User: The target is a lipocalin-like domain-containing protein from Vibrionales: MIDRNELAGTRWHCKTIKTGFMTQAFQPYQSLYERMTFTFQSDDTFMITESVKIEGKDGQVSKLEHHSSGRYSLKDGELSISIVDYSPTTETSDPVINQEYSSYEGLNVDYSAIVTEDSLYLFNKNRFEIFNWVCFKVQK

The starting nanobody, numbered sequentially along its chain: QVQLVESGGALVQPGGSLRLSCAASGFTVSDYNMRWYRQAPGKEREWVAGMNRSGRYKSYEDSVKGRFTISRDDARNTVYLQMNSLKPEDTAVYYCNVYKGEEYWGQGTQVTVSS

Folding the sequences together gives this model.
Amino acid sequence: MIDRNELAGTRWHCKTIKTGFMTQAFQPYQSLYERMTFTFQSDDTFMITESVKIEGKDGQVSKLEHHSSGRYSLKDGELSISIVDYSPTTETSDPVINQEYSSYEGLNVDYSAIVTEDSLYLFNKNRFEIFNWVCFKVQK
Amino acid sequence: QVQLVESGGALVQPGGSLRLSCAASGFTVSDYNMRWYRQAPGKEREWVAGMNRSGRYKSYEDSVKGRFTISRDDARNTVYLQMNSLKPEDTAVYYCNVYKGEEYWGQGTQVTVSS
């Protein structure tokens, strides 16, 4: 196994591969659409940008966007991330949903990671409230 | 095992104050989004207040803003709801809540605001 961190300096557009999983906070809503960009800035720093569209049972759509950042490590197919900062740029009118996403601040999560030249697959190991991701590399 | 135990509910007069406590065990409150809900007789359970894992992001349902304050004591692994300027419409059973793979609720504590 090569000892190099294959994620450093890369950027990925991600979609969840698990849908319909909702905590109590999401009970008033009928659909959730998420897009996430992972940017691995260095050997141990990263940033995410997430855009969320949420449709209520009354058909109204609202939007949440944030930037989050922290530290990561990749070892033997294990990606560990710690999110230190959560910066919302657009919030919904529902304070319950806004608070759910603020829980990115202080989040520690481990993924089983499969990294290829074009694709990154992240499978959550310990936190069922955290989505799994399928990602495609951004060409830059 | 995750356990939440609420306490501090009482009968109070309008304008009074109460502090509710939620003692947690089986997990660390500062690792999770902690929430208070309430349920009045014949009504659906409704969200009242929440606090994110860092404690820096706090939010409230509109009718309690400025009157209720959520806080926590990490050393005691306990979440609080300070309720001031209580009104008869605040009468309900108050529940502490956390999602940790599934929803966990305490048994509730009764708050009654009556003259």
């Amino acid at each position: 196994m090569i000892d190099r961190n294959e994620l450093a300096g890369t950027r990925w557009h991600c979609k969840t591969i698990k849908t319909g999983f909702m905590t109590q906070a999401f009970q008033p809503y009928q659909s959730l659409y998420e897009r996430m960009t992972f940017t691995f800035q260095s050997d141990d720093t990263f940033m995410i940008t997430e855009s969320v569209k949420i449709e209520g049972k009354d058909g109204q759509v609202s939007k949440l966007e944030h930037h989050s950042s922290g530290r990561y490590s990749l070892k033997d197919g294990e990606l560990s991330i710690s999110i230190v900062d959560y910066s919302p740029t657009t919030e919904t009118s529902d304070p319950v949903i806004n608070q759910e996403y603020s829980s990115y601040e202080g989040l520690n999560v481990d993924y089983s990671a499969i990294v290829t030249e074009d694709s990154l697959y992240l499978f959550n190991k310990n936190r069922f409230e955290i989505f799994n991701w399928v990602c495609f590399k951004v060409q830059k | 095992q995750v356990q939440l135990v609420e306490s501090g509910g009482a009968l109070v007069q309008p304008g009074g104050s109460l502090r509710l406590s939620c003692a947690a065990s089986g997990f660390t409150v500062s690792d999770y989004n902690m929430r208070w809900y309430r349920q009045a007789p014949g009504k659906e359970r409704e969200w009242v207040a929440g606090m994110n894992r860092s404690g820096r992001y706090k939010s409230y349902e509109d009718s309690v803003k400025g009157r209720f304050t959520i806080s926590r004591d990490d050393a005691r692994n306990t979440v609080y709801l300070q309720m001031n300027s209580l009104k008869p419409e605040d009468t309900a059973v108050y529940y502490c809540n956390v999602y940790k793979g599934e929803e966990y609720w305490g048994q509730g504590t009764q708050v009654t605001v009556s003259s």

Reply: All structures and binding outcomes here are computed predictions, not measurements.

User: Any binding penalty from mutating the binder's Tyr32 to Leu?

Reply: Tyr32, in CDR1, has no lasting contact with the target. The prediction is a bonus, so the Leu32 design becomes the reference, the best so far. Leucine makes no lasting contact either, leaving the gain unexplained.

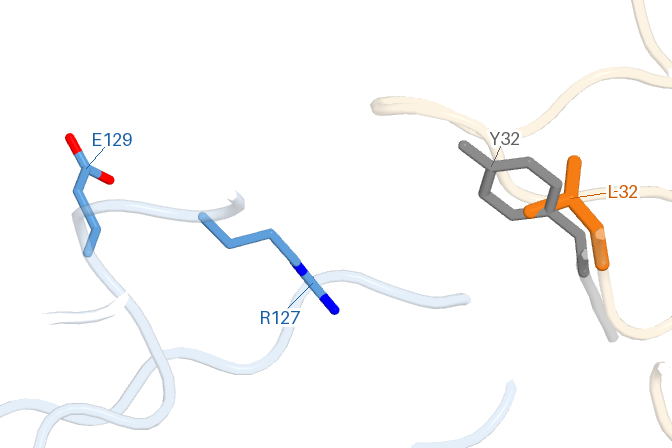
Tyr32 to Leu, with the old side chain gray, the new one orange, and target Arg127 and Glu129 blue. Each close-up shows one of several predicted models, with close polar atoms joined by dashes; the text goes by what most predictions agree on, which may be fewer bonds.

User: Does Tyr57 to Ile reduce binding to the target?

Reply: In CDR2, Tyr57 hydrogen-bonds to target Glu91 and rests against Asn98, Gln99 and Ser102. Yes, predicted binding falls sharply. No reliable bound arrangement emerges, perhaps because isoleucine lacks the ring's reach and its hydroxyl.

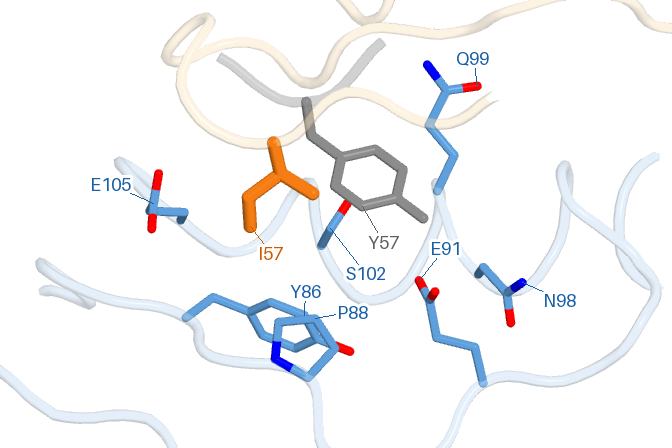
Tyr57 to Ile, with target Glu91, Asn98, Gln99 and Ser102.

User: Does the Arg53 to Asn variant lose or gain affinity relative to the reference?

Reply: Arg53, in CDR2, hydrogen-bonds to the target's Ser103 backbone and lies along Glu105, Gly106 and Leu107. Neither gain nor loss is predicted, so arginine stays. Asparagine bonds to the Ser103 and Glu105 backbones, and binder Asn33 gains a bond to Ser103, possibly offsetting the lost packing.

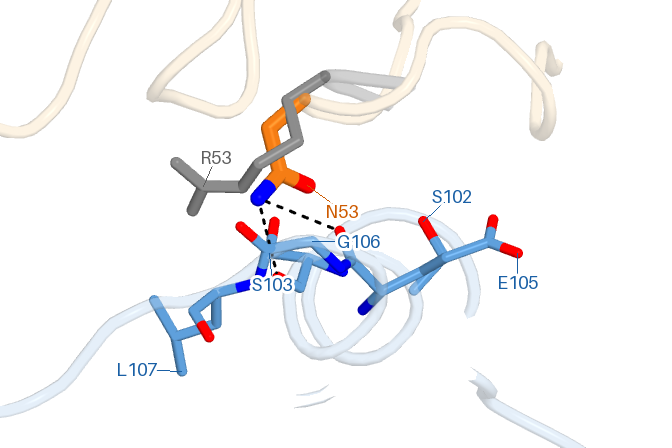
Arg53 to Asn, with target Ser103, Glu105, Gly106 and Leu107.

User: I'm worried Tyr57 to Leu might wreck binding. Should I be?

Reply: This also removes the tyrosine touching target Glu91, Asn98, Gln99 and Ser102. Yes, binding is predicted to worsen greatly. The binder cannot be placed with confidence, suggesting that hydrophobicity alone is not enough here.

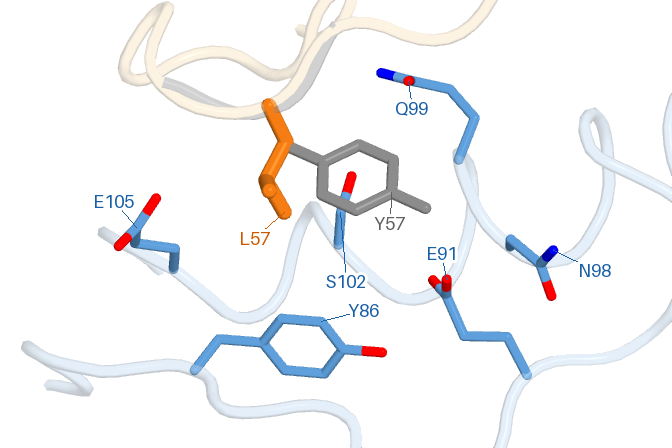
Tyr57 to Leu, overlaid on the reference pose, with target Glu91, Gln99 and Ser102.

User: Any penalty from Glu103 to Gln?

Reply: Glu103, in CDR3, sits against target Gln24 and hydrogen-bonds to its backbone. Yes, a penalty is predicted. Glutamine keeps the packing but loses the bond, perhaps because an amide is a weaker acceptor than a carboxylate. Contacts also shift around target Gln99 and Glu105, so the cause may not be local.

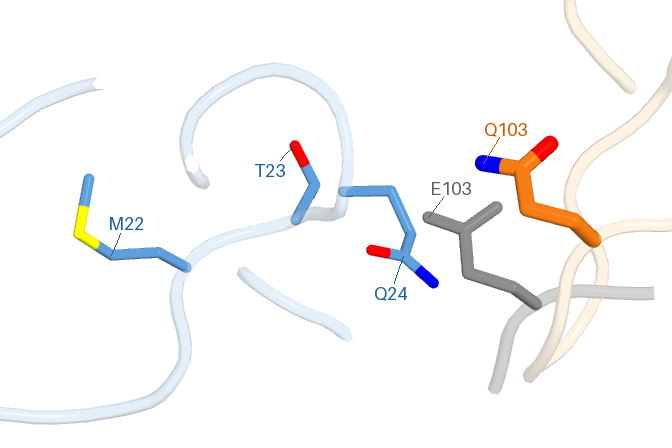
Glu103 to Gln, with target Met22, Thr23 and Gln24.

User: Does Ser59 to Arg reduce binding?

Reply: Ser59, in CDR2, hydrogen-bonds to target Gln99. No, predicted binding increases greatly, and Arg59 joins Leu32 in the reference. Arginine forms a salt bridge with target Glu91, lies against Pro95, Asn98 and Gln99, and hydrogen-bonds to Gln99 and the Asn98 backbone. Its length probably lets it follow the helix while bringing a positive charge to the acid. Meanwhile, binder Tyr57 gives up Glu91 and Asn98 and bonds to the target's Tyr86 backbone.

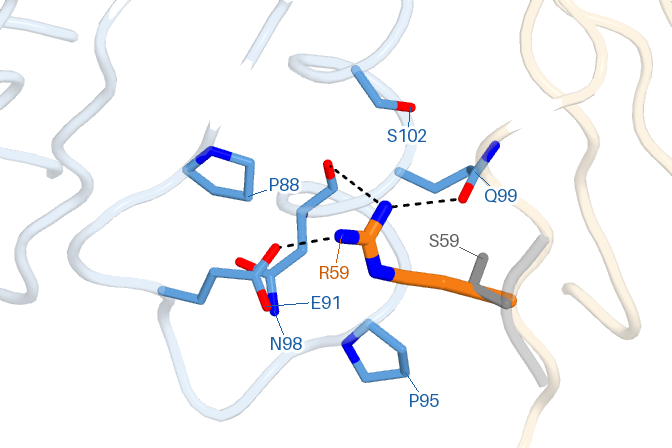
Ser59 to Arg, with target Glu91, Pro95, Asn98 and Gln99.

User: Does Arg59 to Phe lose or gain affinity against this reference?

Reply: Arg59 links target Glu91 with the helix around Gln99. The variant loses a great deal of predicted affinity. Phenylalanine contacts Asn98, Gln99 and Ser102, but packing apparently cannot replace the salt bridge and hydrogen bonds.

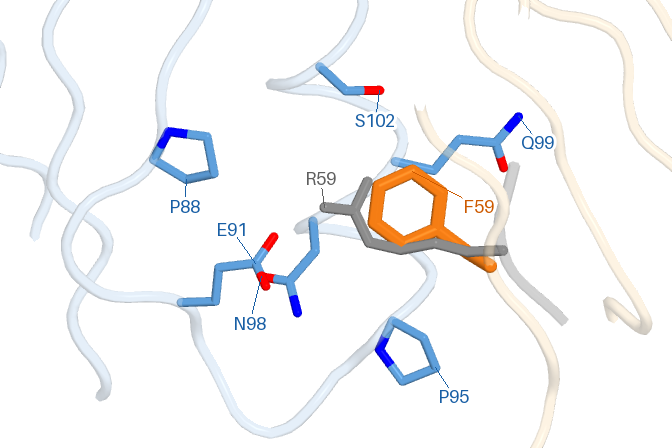
Arg59 to Phe, with target Glu91, Asn98, Gln99 and Ser102.

User: Should I worry about Asn52 to Tyr?

Reply: Asn52, in CDR2, nestles against target Ser102 and hydrogen-bonds to its backbone. Yes, binding is expected to be far weaker. There is no dependable pose, plausibly because the ring is too bulky for this spot.

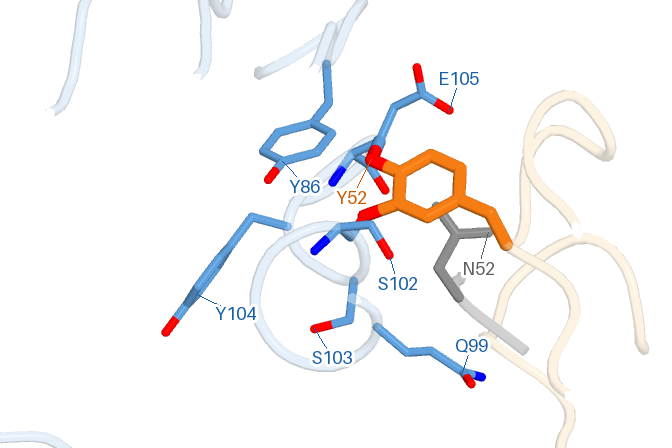
Asn52 to Tyr, with target Ser102, Ser103 and Glu105.

User: Any binding cost from Arg59 to Leu?

Reply: The arginine pairs with target Glu91 and bonds to Asn98 and Gln99. Yes, the computed cost is large. No convincing complex forms, and leucine's inability to make those polar side-chain contacts is a likely cause.

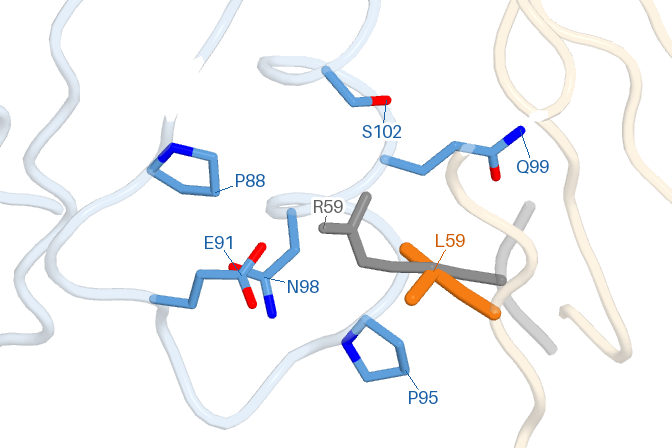
Arg59 to Leu, with target Glu91, Pro95 and Gln99.

User: Does Arg56 to Asp weaken binding?

Reply: Arg56, in CDR2, forms salt bridges with target Asp85 and Glu105. Yes, modelled binding weakens severely. The variant has no trustworthy pose, and an aspartate would probably repel both acids.

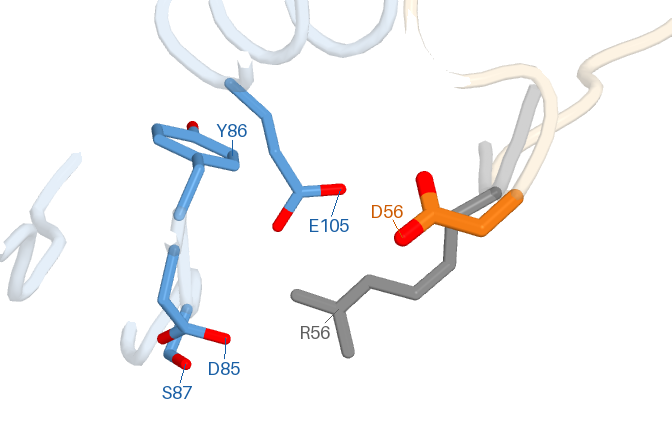
Arg56 to Asp, overlaid on the reference pose, with target Asp85 and Glu105.

User: Is affinity lost or gained with Arg35 to Lys?

Reply: Arg35, in CDR1, makes a salt bridge with target Glu100. Predicted affinity stays about level, and the reference keeps arginine. Lysine makes the same bridge, suggesting that charge matters more than shape here.

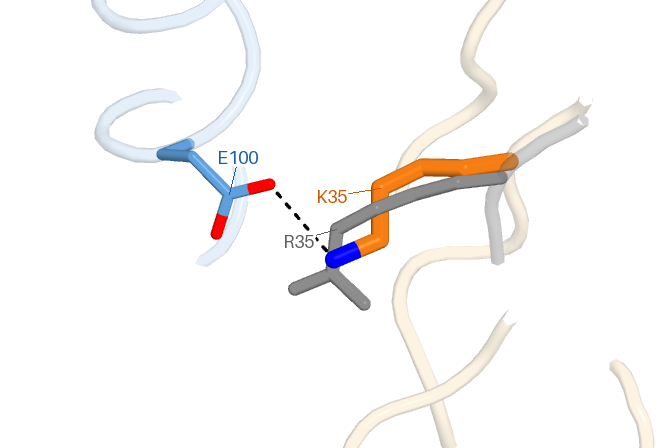
Arg35 to Lys, with target Glu100.

User: I'm concerned Arg56 to Leu might spoil binding. Should I be?

Reply: This step replaces the partner of target Asp85 and Glu105 with a nonpolar residue. Yes, predicted binding is much worse. The placement is uncertain, but losing the positive charge seems damaging even without added repulsion.

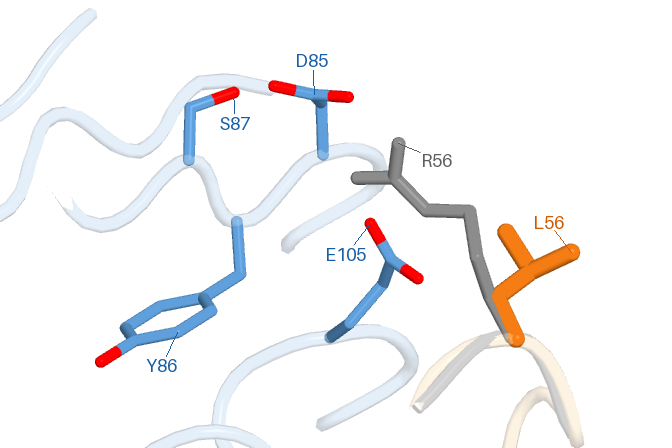
Arg56 to Leu, overlaid on the reference pose, with target Asp85 and Glu105.

User: Any penalty from Ser54 to Gly?

Reply: Ser54, in CDR2, touches and hydrogen-bonds to target Glu105. No penalty is predicted, and no bonus either, so serine stays. Glycine has no persistent contact, so the bond looks dispensable, perhaps because binder Arg56 already engages that acid.

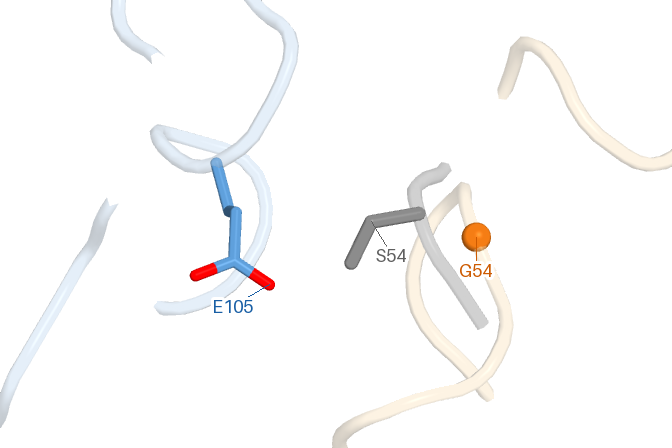
Ser54 to Gly, with target Glu105.

User: Does Arg59 to Asn reduce binding?

Reply: Arg59 spans target Glu91, Pro95, Asn98 and Gln99. Yes, predicted binding drops, though less than with phenylalanine or leucine. Asparagine loses Glu91 and Asn98 but still touches Pro95 and hydrogen-bonds to Gln99, which may soften the loss.

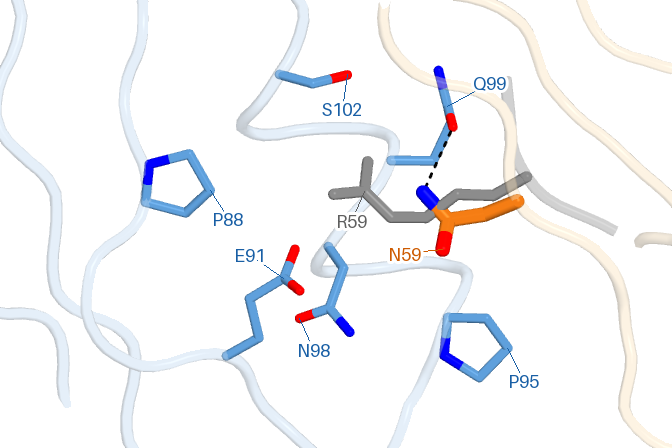
Arg59 to Asn, with target Glu91, Pro95 and Gln99.

User: Does Arg56 to Gln lose or gain affinity?

Reply: Arg56 bridges the target's Asp85 and Glu105. The predicted loss is large. With no reliable pose to inspect, the inference is that a polar but neutral side chain cannot stand in for the charge.

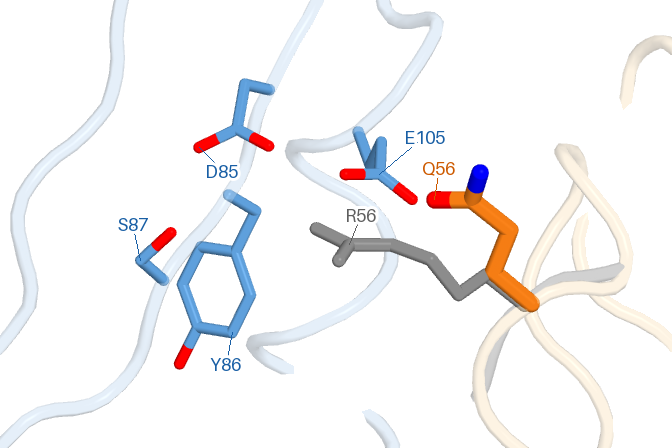
Arg56 to Gln, overlaid on the reference pose, with target Asp85 and Glu105.

User: Should I worry that Arg59 to Thr might hurt binding?

Reply: The arginine reaches target Glu91 while bonding to Asn98 and Gln99. Yes, binding is expected to suffer badly. Threonine only grazes Pro95 and Gln99, and is probably too short, as well as uncharged, to do the same job.

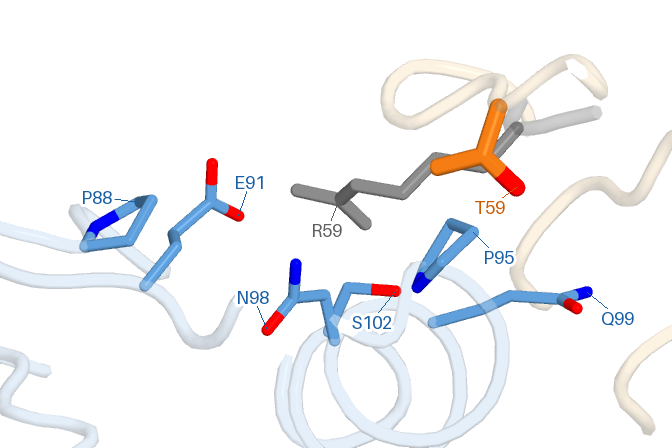
Arg59 to Thr, with target Glu91, Pro95 and Gln99.

User: Any binding penalty from Tyr99 to Arg?

Reply: The binder's Tyr99, in CDR3, leans on target Thr23. Neither penalty nor bonus is predicted, so tyrosine stays. Arginine also leans on Thr23, although binder Glu103 loses its packing against target Gln24. An aromatic ring seems unnecessary here.

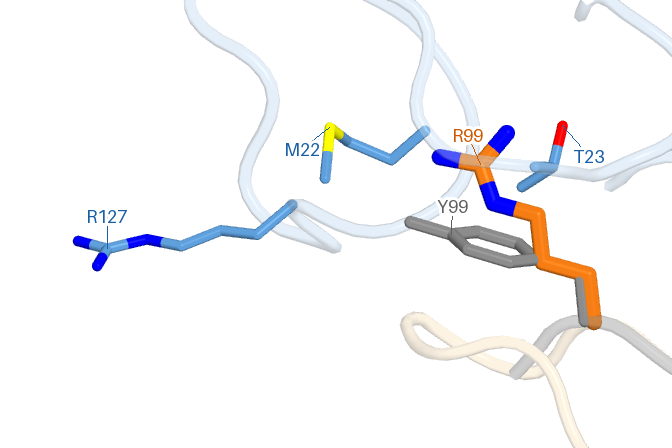
Tyr99 to Arg, with target Met22, Thr23 and Arg127.

User: Which design comes out best overall?

Reply: The one carrying Tyr32 to Leu and Ser59 to Arg, predicted to bind far better than the start, with a confidently modelled interface: QVQLVESGGALVQPGGSLRLSCAASGFTVSDLNMRWYRQAPGKEREWVAGMNRSGRYKRYEDSVKGRFTISRDDARNTVYLQMNSLKPEDTAVYYCNVYKGEEYWGQGTQVTVSS

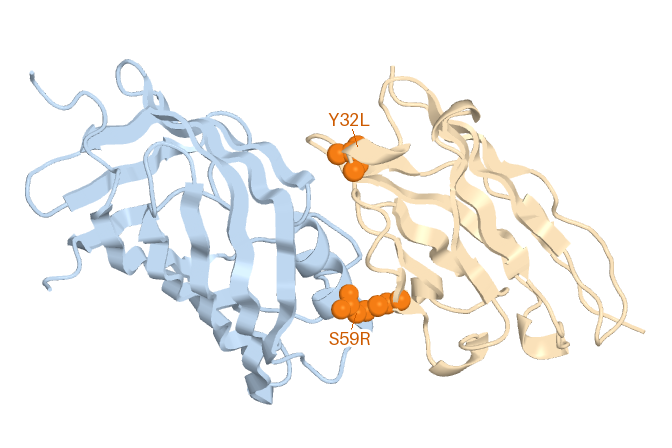
The final complex, with the target pale blue, the binder pale orange, and Leu32 and Arg59 as orange spheres.

User: What does this target want from a binder?

Reply: The predictions favor positive charges facing its acids, above all in CDR2: Arg56 for target Asp85 and Glu105, and Arg59 for Glu91 and the nearby helix. Arginine or lysine at binder position 35 suits target Glu100. They also favor the binder's aromatic Tyr57, compact Asn52 beside target Ser102, and Glu103 at the backbone of target Gln24. Leucine is preferred at 32, without a clear structural reason.

Framework Trp47 covers target Pro95, Val96 and Gln99, while the binder's Tyr37 and Trp105 meet Gln24, though no mutation tests these. Binder positions 53, 54 and 99 tolerate the replacements tried. The predictions argue against removing the charge at 56 or 59, putting an aliphatic residue at 57, adding a bulky ring at 52, or neutralizing 103.